Q: The target is a Chloroflexota protein containing the N-terminal domain of the transcription regulator PadR, and the binder is an 84-residue minibinder.

Target: MGTWPEQHWAFGGRRFSPWHQGVDAFNPFVASLLSKGGGLLPLYVMHLLSEEPRYGNEVMDLIAVRTGGQWMANPGAIYPLMNVLEQQGLIEGEWPDPRKRTIRIYKLTDDGQQEMERLKAIVRPKLEEAIEVLQVMARDLNGHEGEKAGPDEVIYL

Starting design: GAEAYVREELERIRRVARQAAREGDPEEAREILEEAEEQAREFLEALRSGADPQRVVDDVTLAAFGARMSLYLVIYAGRQARAQ

Predicted complex (target, then binder):
Amino acid sequence: MGTWPEQHWAFGGRRFSPWHQGVDAFNPFVASLLSKGGGLLPLYVMHLLSEEPRYGNEVMDLIAVRTGGQWMANPGAIYPLMNVLEQQGLIEGEWPDPRKRTIRIYKLTDDGQQEMERLKAIVRPKLEEAIEVLQVMARDLNGHEGEKAGPDEVIYL
Amino acid sequence: GAEAYVREELERIRRVARQAAREGDPEEAREILEEAEEQAREFLEALRSGADPQRVVDDVTLAAFGARMSLYLVIYAGRQARAQ
Repeated sequence: MGTWPEQHWAFGGRRFSPWHQGVDAFNPFVASLLSKGGGLLPLYVMHLLSEEPRYGNEVMDLIAVRTGGQWMANPGAIYPLMNVLEQQGLIEGEWPDPRKRTIRIYKLTDDGQQEMERLKAIVRPKLEEAIEVLQVMARDLNGHEGEKAGPDEVIYL
Repeated sequence: GAEAYVREELERIRRVARQAAREGDPEEAREILEEAEEQAREFLEALRSGADPQRVVDDVTLAAFGARMSLYLVIYAGRQARAQ
């Protein structure tokens, strides 16, 4: 398993350190974990579009709602990402009203569906491994040293 | 095999990085490429040390997707700046 560089904005430098900046509106620890390598945000966007066609602002809103505000996509990242995904043929947009070119709805293409499913199969077990590690650490730091949380158990921090 | 796959994915990243250096911020493109080069060396070393080839292929697939998406964003940003 490769490791991500320590110079990633989420883990290095005071400019992006979640411990030293008053970052509001989302959990920067969660955001940094899920933004590592630049790959999870594109995958999650494709997932949301696989559920149904959506407007770009809906995608941003859904990310925030589904994570309880813990991960809020930056508008300056989301719209360029939507354009890149479309240019790569993974999503496609259309104008619901051809006379109103300011409102664009997106859906996953067949190629996008295939790529999303391939990436999900790789990411799922890695996410499960990461969750297990975080649960051990959370219990240890909360004073439940050595205990393993059951599948349905909630760990309070 | 898996070693050839690693080299092929790295070469794809190199091509996108050259485009990103021409059309976007060359320092950002260089940093993304340097990370990809380092990861490729680690993947090749893991294979030579007996790592499971399928696990390496999966890891390379994910890492390469992320690297290319980052480079495409560098290209996008450069194109937006020139379209003004």

How does the starting design sit?

A: Every structure and outcome here is a computed prediction, not a laboratory measurement. The binder lays its third helix along the target. At one end, binder R55 and D59 form salt bridges with target E129 and K126, while binder D58, T61 and L62 gather around target I122. In the middle, binder F65 and M69 meet target P42. Farther along, binder Y72, L73 and Y76 cover the target helix running from P80 to Q88. From the first helix, binder Y5 hydrogen-bonds to target R118.

Q: I'm deciding whether to order E42T+L62Q+F65Y. Does it bind better or worse than the start?

A: Far worse, by prediction, so the start remains the incumbent. Binder L62 normally lies against target I122, V123 and K126, and binder F65 against target P42 and L119, while binder E42 has no lasting contact. The mutant has no reliable placement. Polar glutamine may suit that greasy patch poorly, but the edits aren't separated.

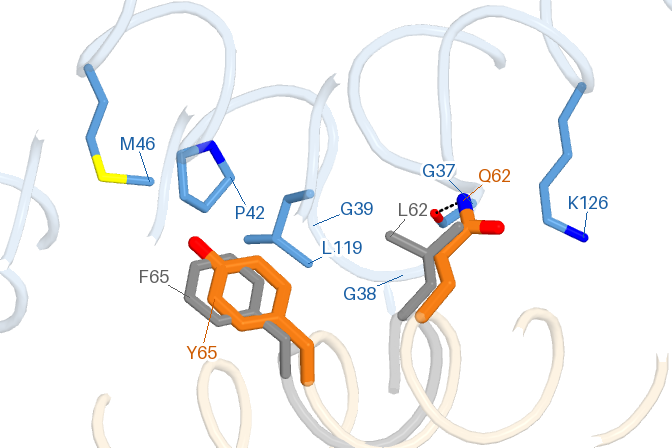
F65Y and L62Q, with old side chains gray and new ones orange, appear beside target residues in blue, including P42, L119 and K126. These views use one predicted model apiece and draw its polar contacts as dashes; some don't hold up in repeat predictions, and the text doesn't count them.

Q: Can I order R55K+F65L+L73I without worrying about losing binding?

A: No, predicted binding drops sharply, and no dependable arrangement emerges. These edits look conservative, yet each reshapes a contact: binder R55 with target E129, binder F65 with target P42, and binder L73 with target P80 and V84. Preserving charge and hydrophobicity seems insufficient.

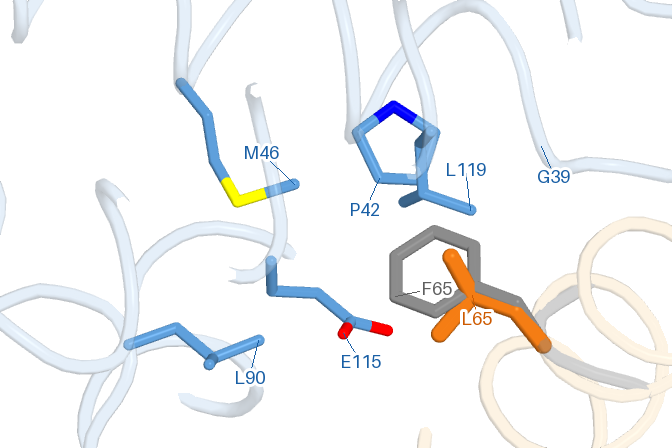
F65L is overlaid on the earlier pose, near target P42, M46 and L119.

Q: Would Y76F hurt the binder's grip?

A: No, modelled binding holds steady. Phenylalanine touches target P80 and N83 just as tyrosine does, suggesting the hydroxyl adds little. Binder F65 also picks up target G39, but the edit isn't kept.

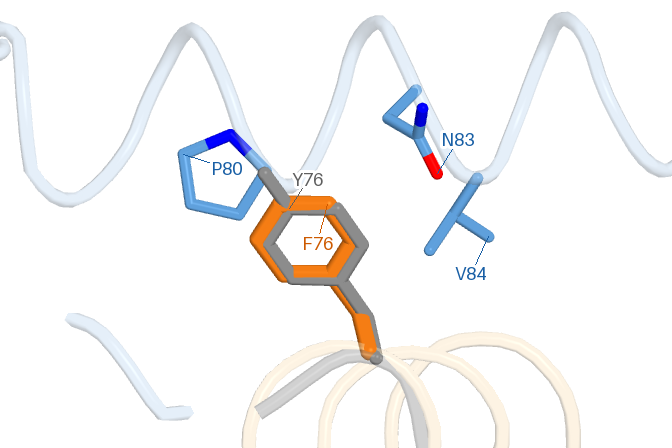
Y76F is shown with target P80, N83 and V84.

Q: Does Y72I bind better or worse than the incumbent?

A: Far worse in the prediction. Binder Y72 rests on target V84 and Q88 and hydrogen-bonds to the latter. With isoleucine, the binder can't be placed convincingly, perhaps because this short, branched side chain lacks both the reach and the polar tip.

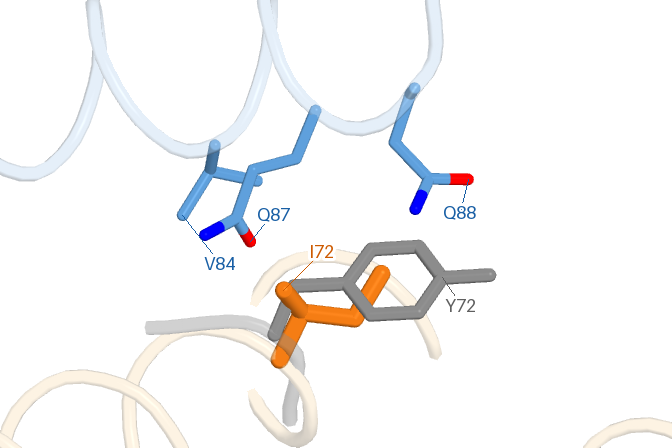
Y72I is shown with target V84, Q87 and Q88.

Q: Can I order S70T without losing binding?

A: Yes, binding is expected to stay level. Binder S70 has no regular partner, and threonine's extra methyl plausibly explains a new contact with target P18. That brings no clear benefit, so the incumbent stays.

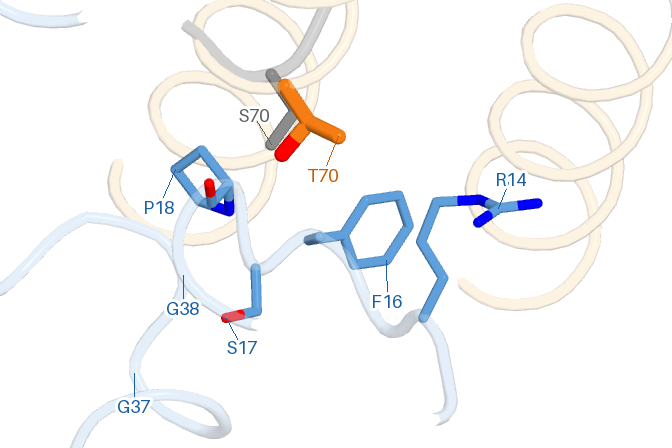
S70T appears near target F16, S17 and P18.

Q: Would F65Y alone hurt the grip?

A: No, computed binding is about the same, and the edit isn't adopted. The binder shifts, with the ring keeping target P42 and L119 and adding target G39. This tolerance points to L62Q, E42T or the combination as the trouble in the first mutant.

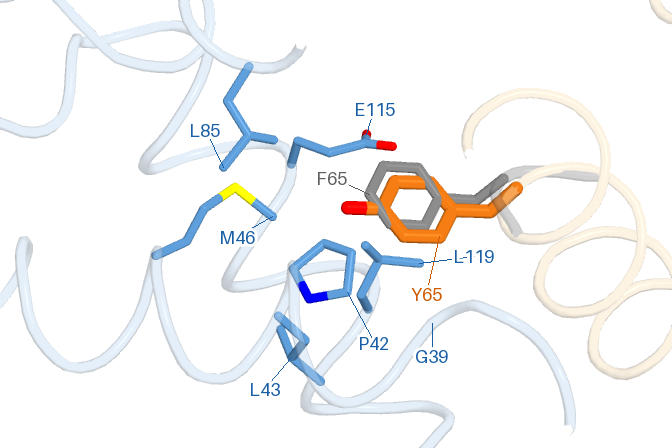
F65Y is drawn among target G39, P42, M46 and L119.

Q: Is L62M+F65R+S70V better or worse?

A: Predicted binding is far worse, with no settled position on the target. Arginine puts a charge where binder F65 meets nonpolar target P42 and L119, which is a plausible cause. However, methionine also replaces the leucine against target I122, and the valine at binder position 70 isn't tested alone.

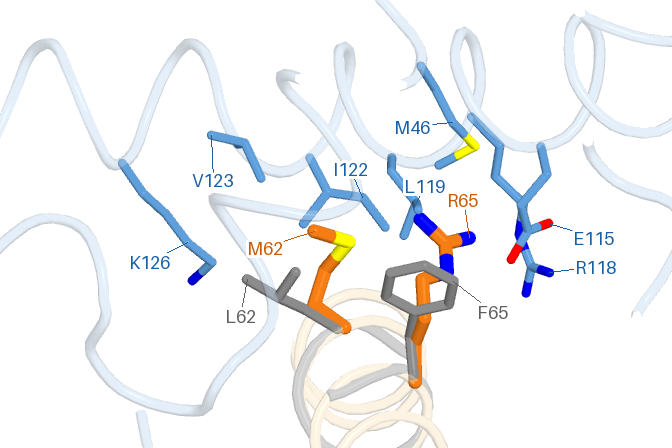
L62M and F65R are overlaid on the earlier pose, near target M46, L119, I122 and V123.

Q: Can I order F65S+A67K+L73S and keep binding?

A: No, modelled binding falls steeply and the placement becomes uncertain. The serines remove hydrophobic bulk facing target P42, L119, P80 and V84, while a long, charged lysine replaces an alanine that only grazes target G37. Any of these could contribute.

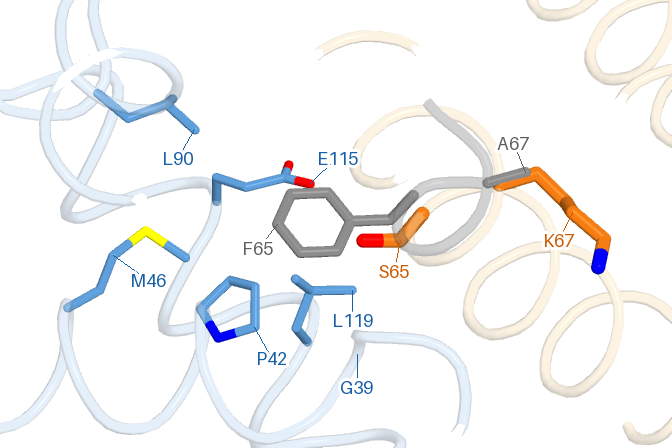
F65S and A67K are shown with target G39, P42 and L119.

Q: Would L62I loosen the grip?

A: No, predicted binding holds, though the incumbent stays. As the binder shifts, isoleucine keeps target I122 and V123 and trades target K126 for L119. This patch apparently accepts another hydrophobic side chain of the same size.

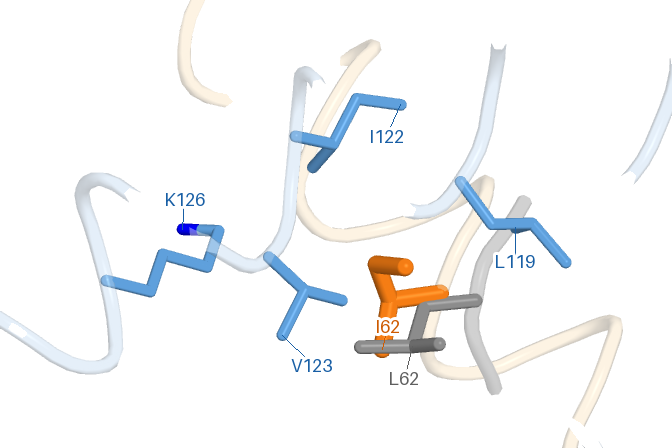
L62I is shown with target L119, I122, V123 and K126.

Q: Does D59P bind better or worse?

A: Far worse, as computed, with no trustworthy bound arrangement. The edit removes the aspartate that pairs with target K126. Proline also lacks the backbone hydrogen a helix needs, so it may distort the binding helix too.

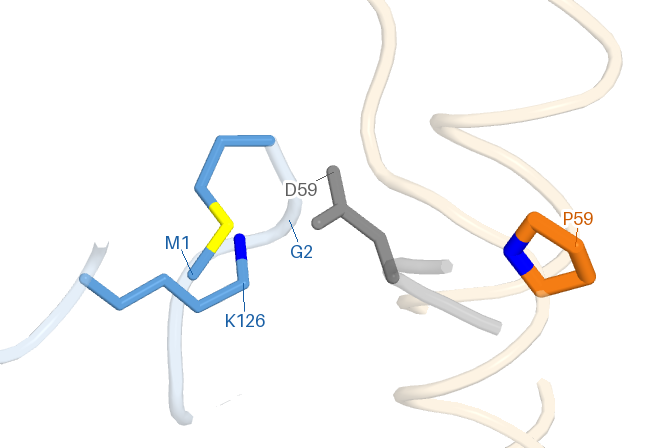
D59P is overlaid on the earlier pose, near target M1, G2 and K126.

Q: Can I order A4E+A51V+F65W without losing binding?

A: Yes, predicted binding improves, and this mutant becomes the incumbent with all three edits. Tryptophan keeps phenylalanine's contacts with target P42 and L119, reaches target G39, M46 and L90, and hydrogen-bonds to that glycine's backbone. The pose moves, and binder M69 leaves target V84. Binder positions 4 and 51 make no lasting contact before or after, so the larger ring with its NH donor is the likeliest cause, although no mutant isolates it.

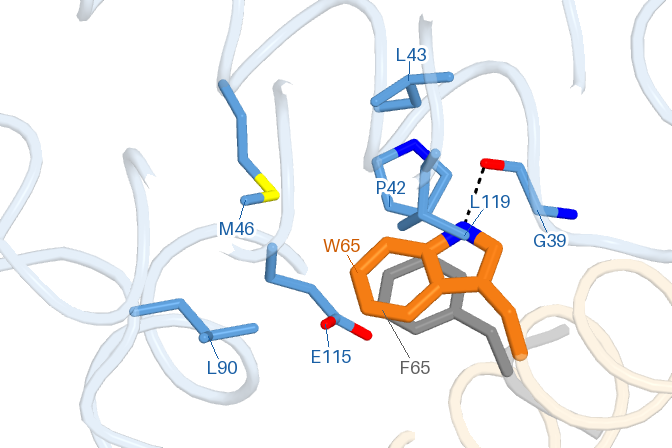
F65W is drawn among target G39, P42, M46, L90 and L119.

Q: Would Y72K hurt this new incumbent's grip?

A: Yes, it is expected to weaken binding. Like tyrosine, lysine touches target V84 and hydrogen-bonds to target Q88. But the binder repositions, and its W65 loses the bond to target G39, even as its M69 gains target V84 and L85. The rigid tyrosine ring may help seat the whole helix.

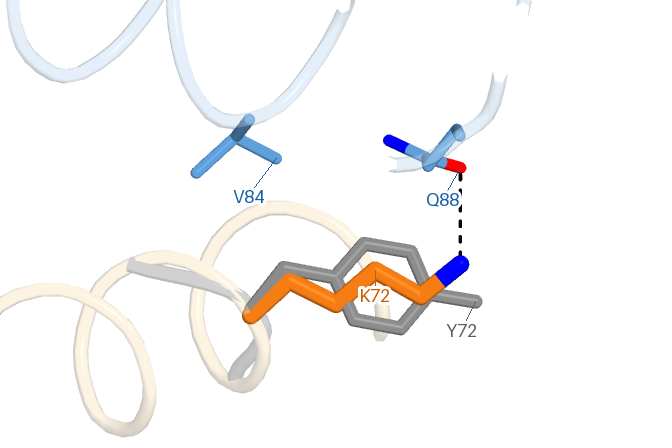
Y72K appears with target V84 and Q88, the old binder overlaid on the new pose.

Q: Is R7E+D59E+W65F better or worse than the incumbent?

A: Worse; modelled binding drops. Binder position 7 stays off the interface, and binder E59 preserves the salt bridge to target K126. Phenylalanine gives up target G39 and L90 while touching target E115. The shifted binder gains hydrogen bonds to target R118 and a salt bridge to target E115, but its Y72 loses the bond to target Q88. The loss fits a preference for tryptophan without proving it.

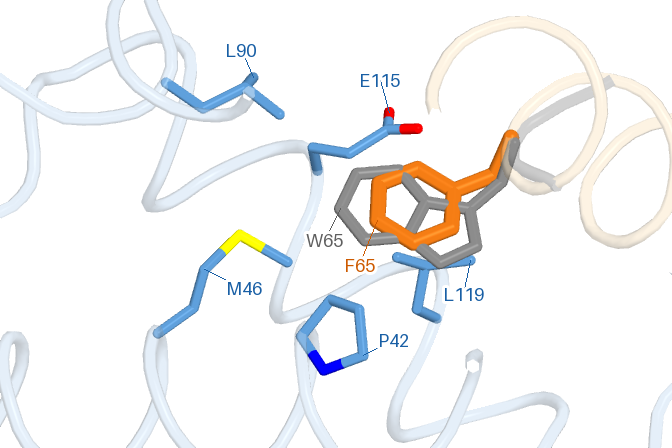
W65F appears with target P42, M46, L90, E115 and L119, the old binder overlaid on the new pose.

Q: Can I order L73S without giving up binding?

A: No, binding is predicted to drop. In the incumbent, binder L73 nestles against target W9, P80 and V84, whereas serine touches only target P18. A small polar group probably leaves that hydrophobic surface poorly covered.

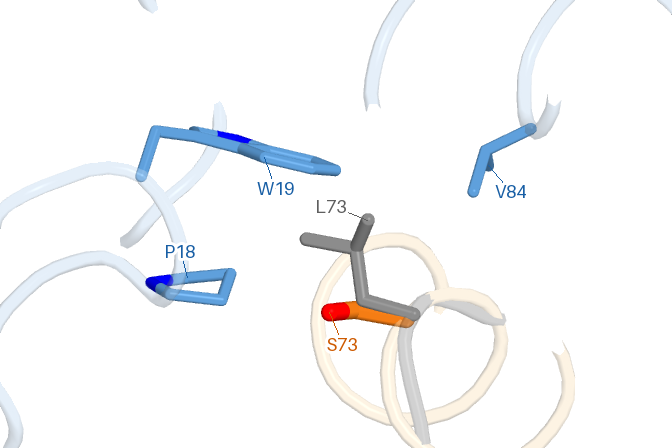
L73S appears with target P18, W19 and V84, the old binder overlaid on the new pose.

Q: Would F43Y+W65F+Y72R hurt the grip?

A: Yes, computed binding weakens. Binder position 43 has no stable contact either way, and arginine retains tyrosine's contacts with target V84 and Q88, including the hydrogen bond. Phenylalanine again loses target L90 and the bond to target G39. Removing either the tryptophan or the tyrosine ring could explain the decline.

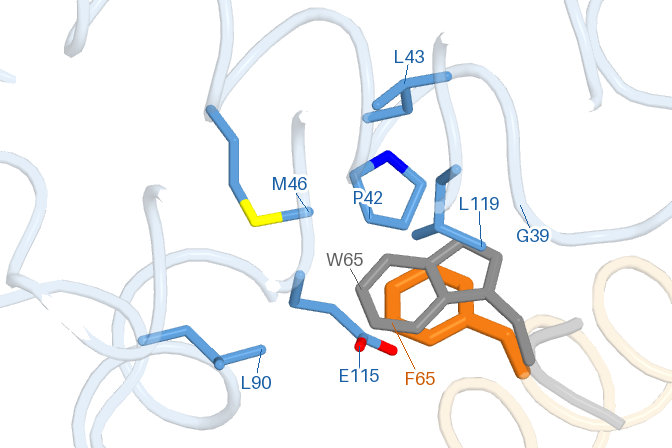
W65F is drawn among target G39, P42, M46, L90 and L119.

Q: Does Y76E bind better or worse than the incumbent?

A: Better; predicted binding improves, and the edit is kept. Glutamate retains tyrosine's contacts with target P80 and N83, adds target V84, and hydrogen-bonds to target N83 and Q87. Binder R79 now bonds to target Q87 too, and binder L73 reaches target L81. A carboxylate accepts hydrogen bonds readily from amide side chains, which may be why it helps where phenylalanine makes no difference.

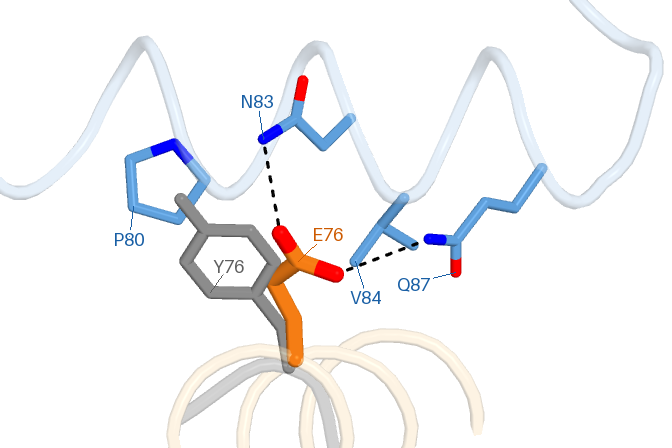
Y76E is shown with target P80, N83, V84 and Q87.

Q: Which design is best overall?

A: The one carrying A4E+A51V+F65W+Y76E. It is predicted to bind far better than the start, with a confidently modelled interface.

Final design: GAEEYVREELERIRRVARQAAREGDPEEAREILEEAEEQAREFLEALRSGVDPQRVVDDVTLAAWGARMSLYLVIEAGRQARAQ

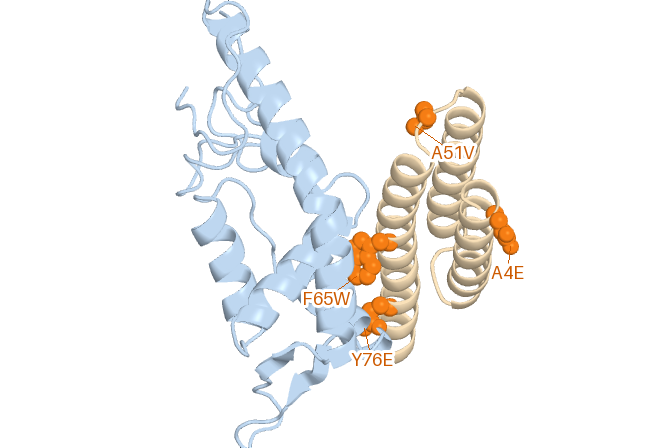
The whole final complex shows the target in pale blue and the binder in pale orange, with side chains changed from the start as orange spheres.

Q: What does this target want from a binder?

A: The predictions favor a helix with a hydrophobic middle and polar ends. At binder position 65 they favor an aromatic ring, apparently best as tryptophan, reaching target M46 and L90 and bonding to target G39. Binder position 62 takes leucine or isoleucine against target I122 and V123, and binder L73 covers target P80 and V84. At binder position 72, tyrosine outperforms isoleucine and lysine beside target Q88.

At one end, binder R55 and D59 complement target E129 and K126. At the other, binder E76 bonds to target N83 and Q87, with binder R79 sharing the latter.

The predictions disfavor proline at binder position 59, serine at 73 and losing the ring at 72. Nonaromatic residues at binder position 65 also look risky, though they appear only alongside other edits.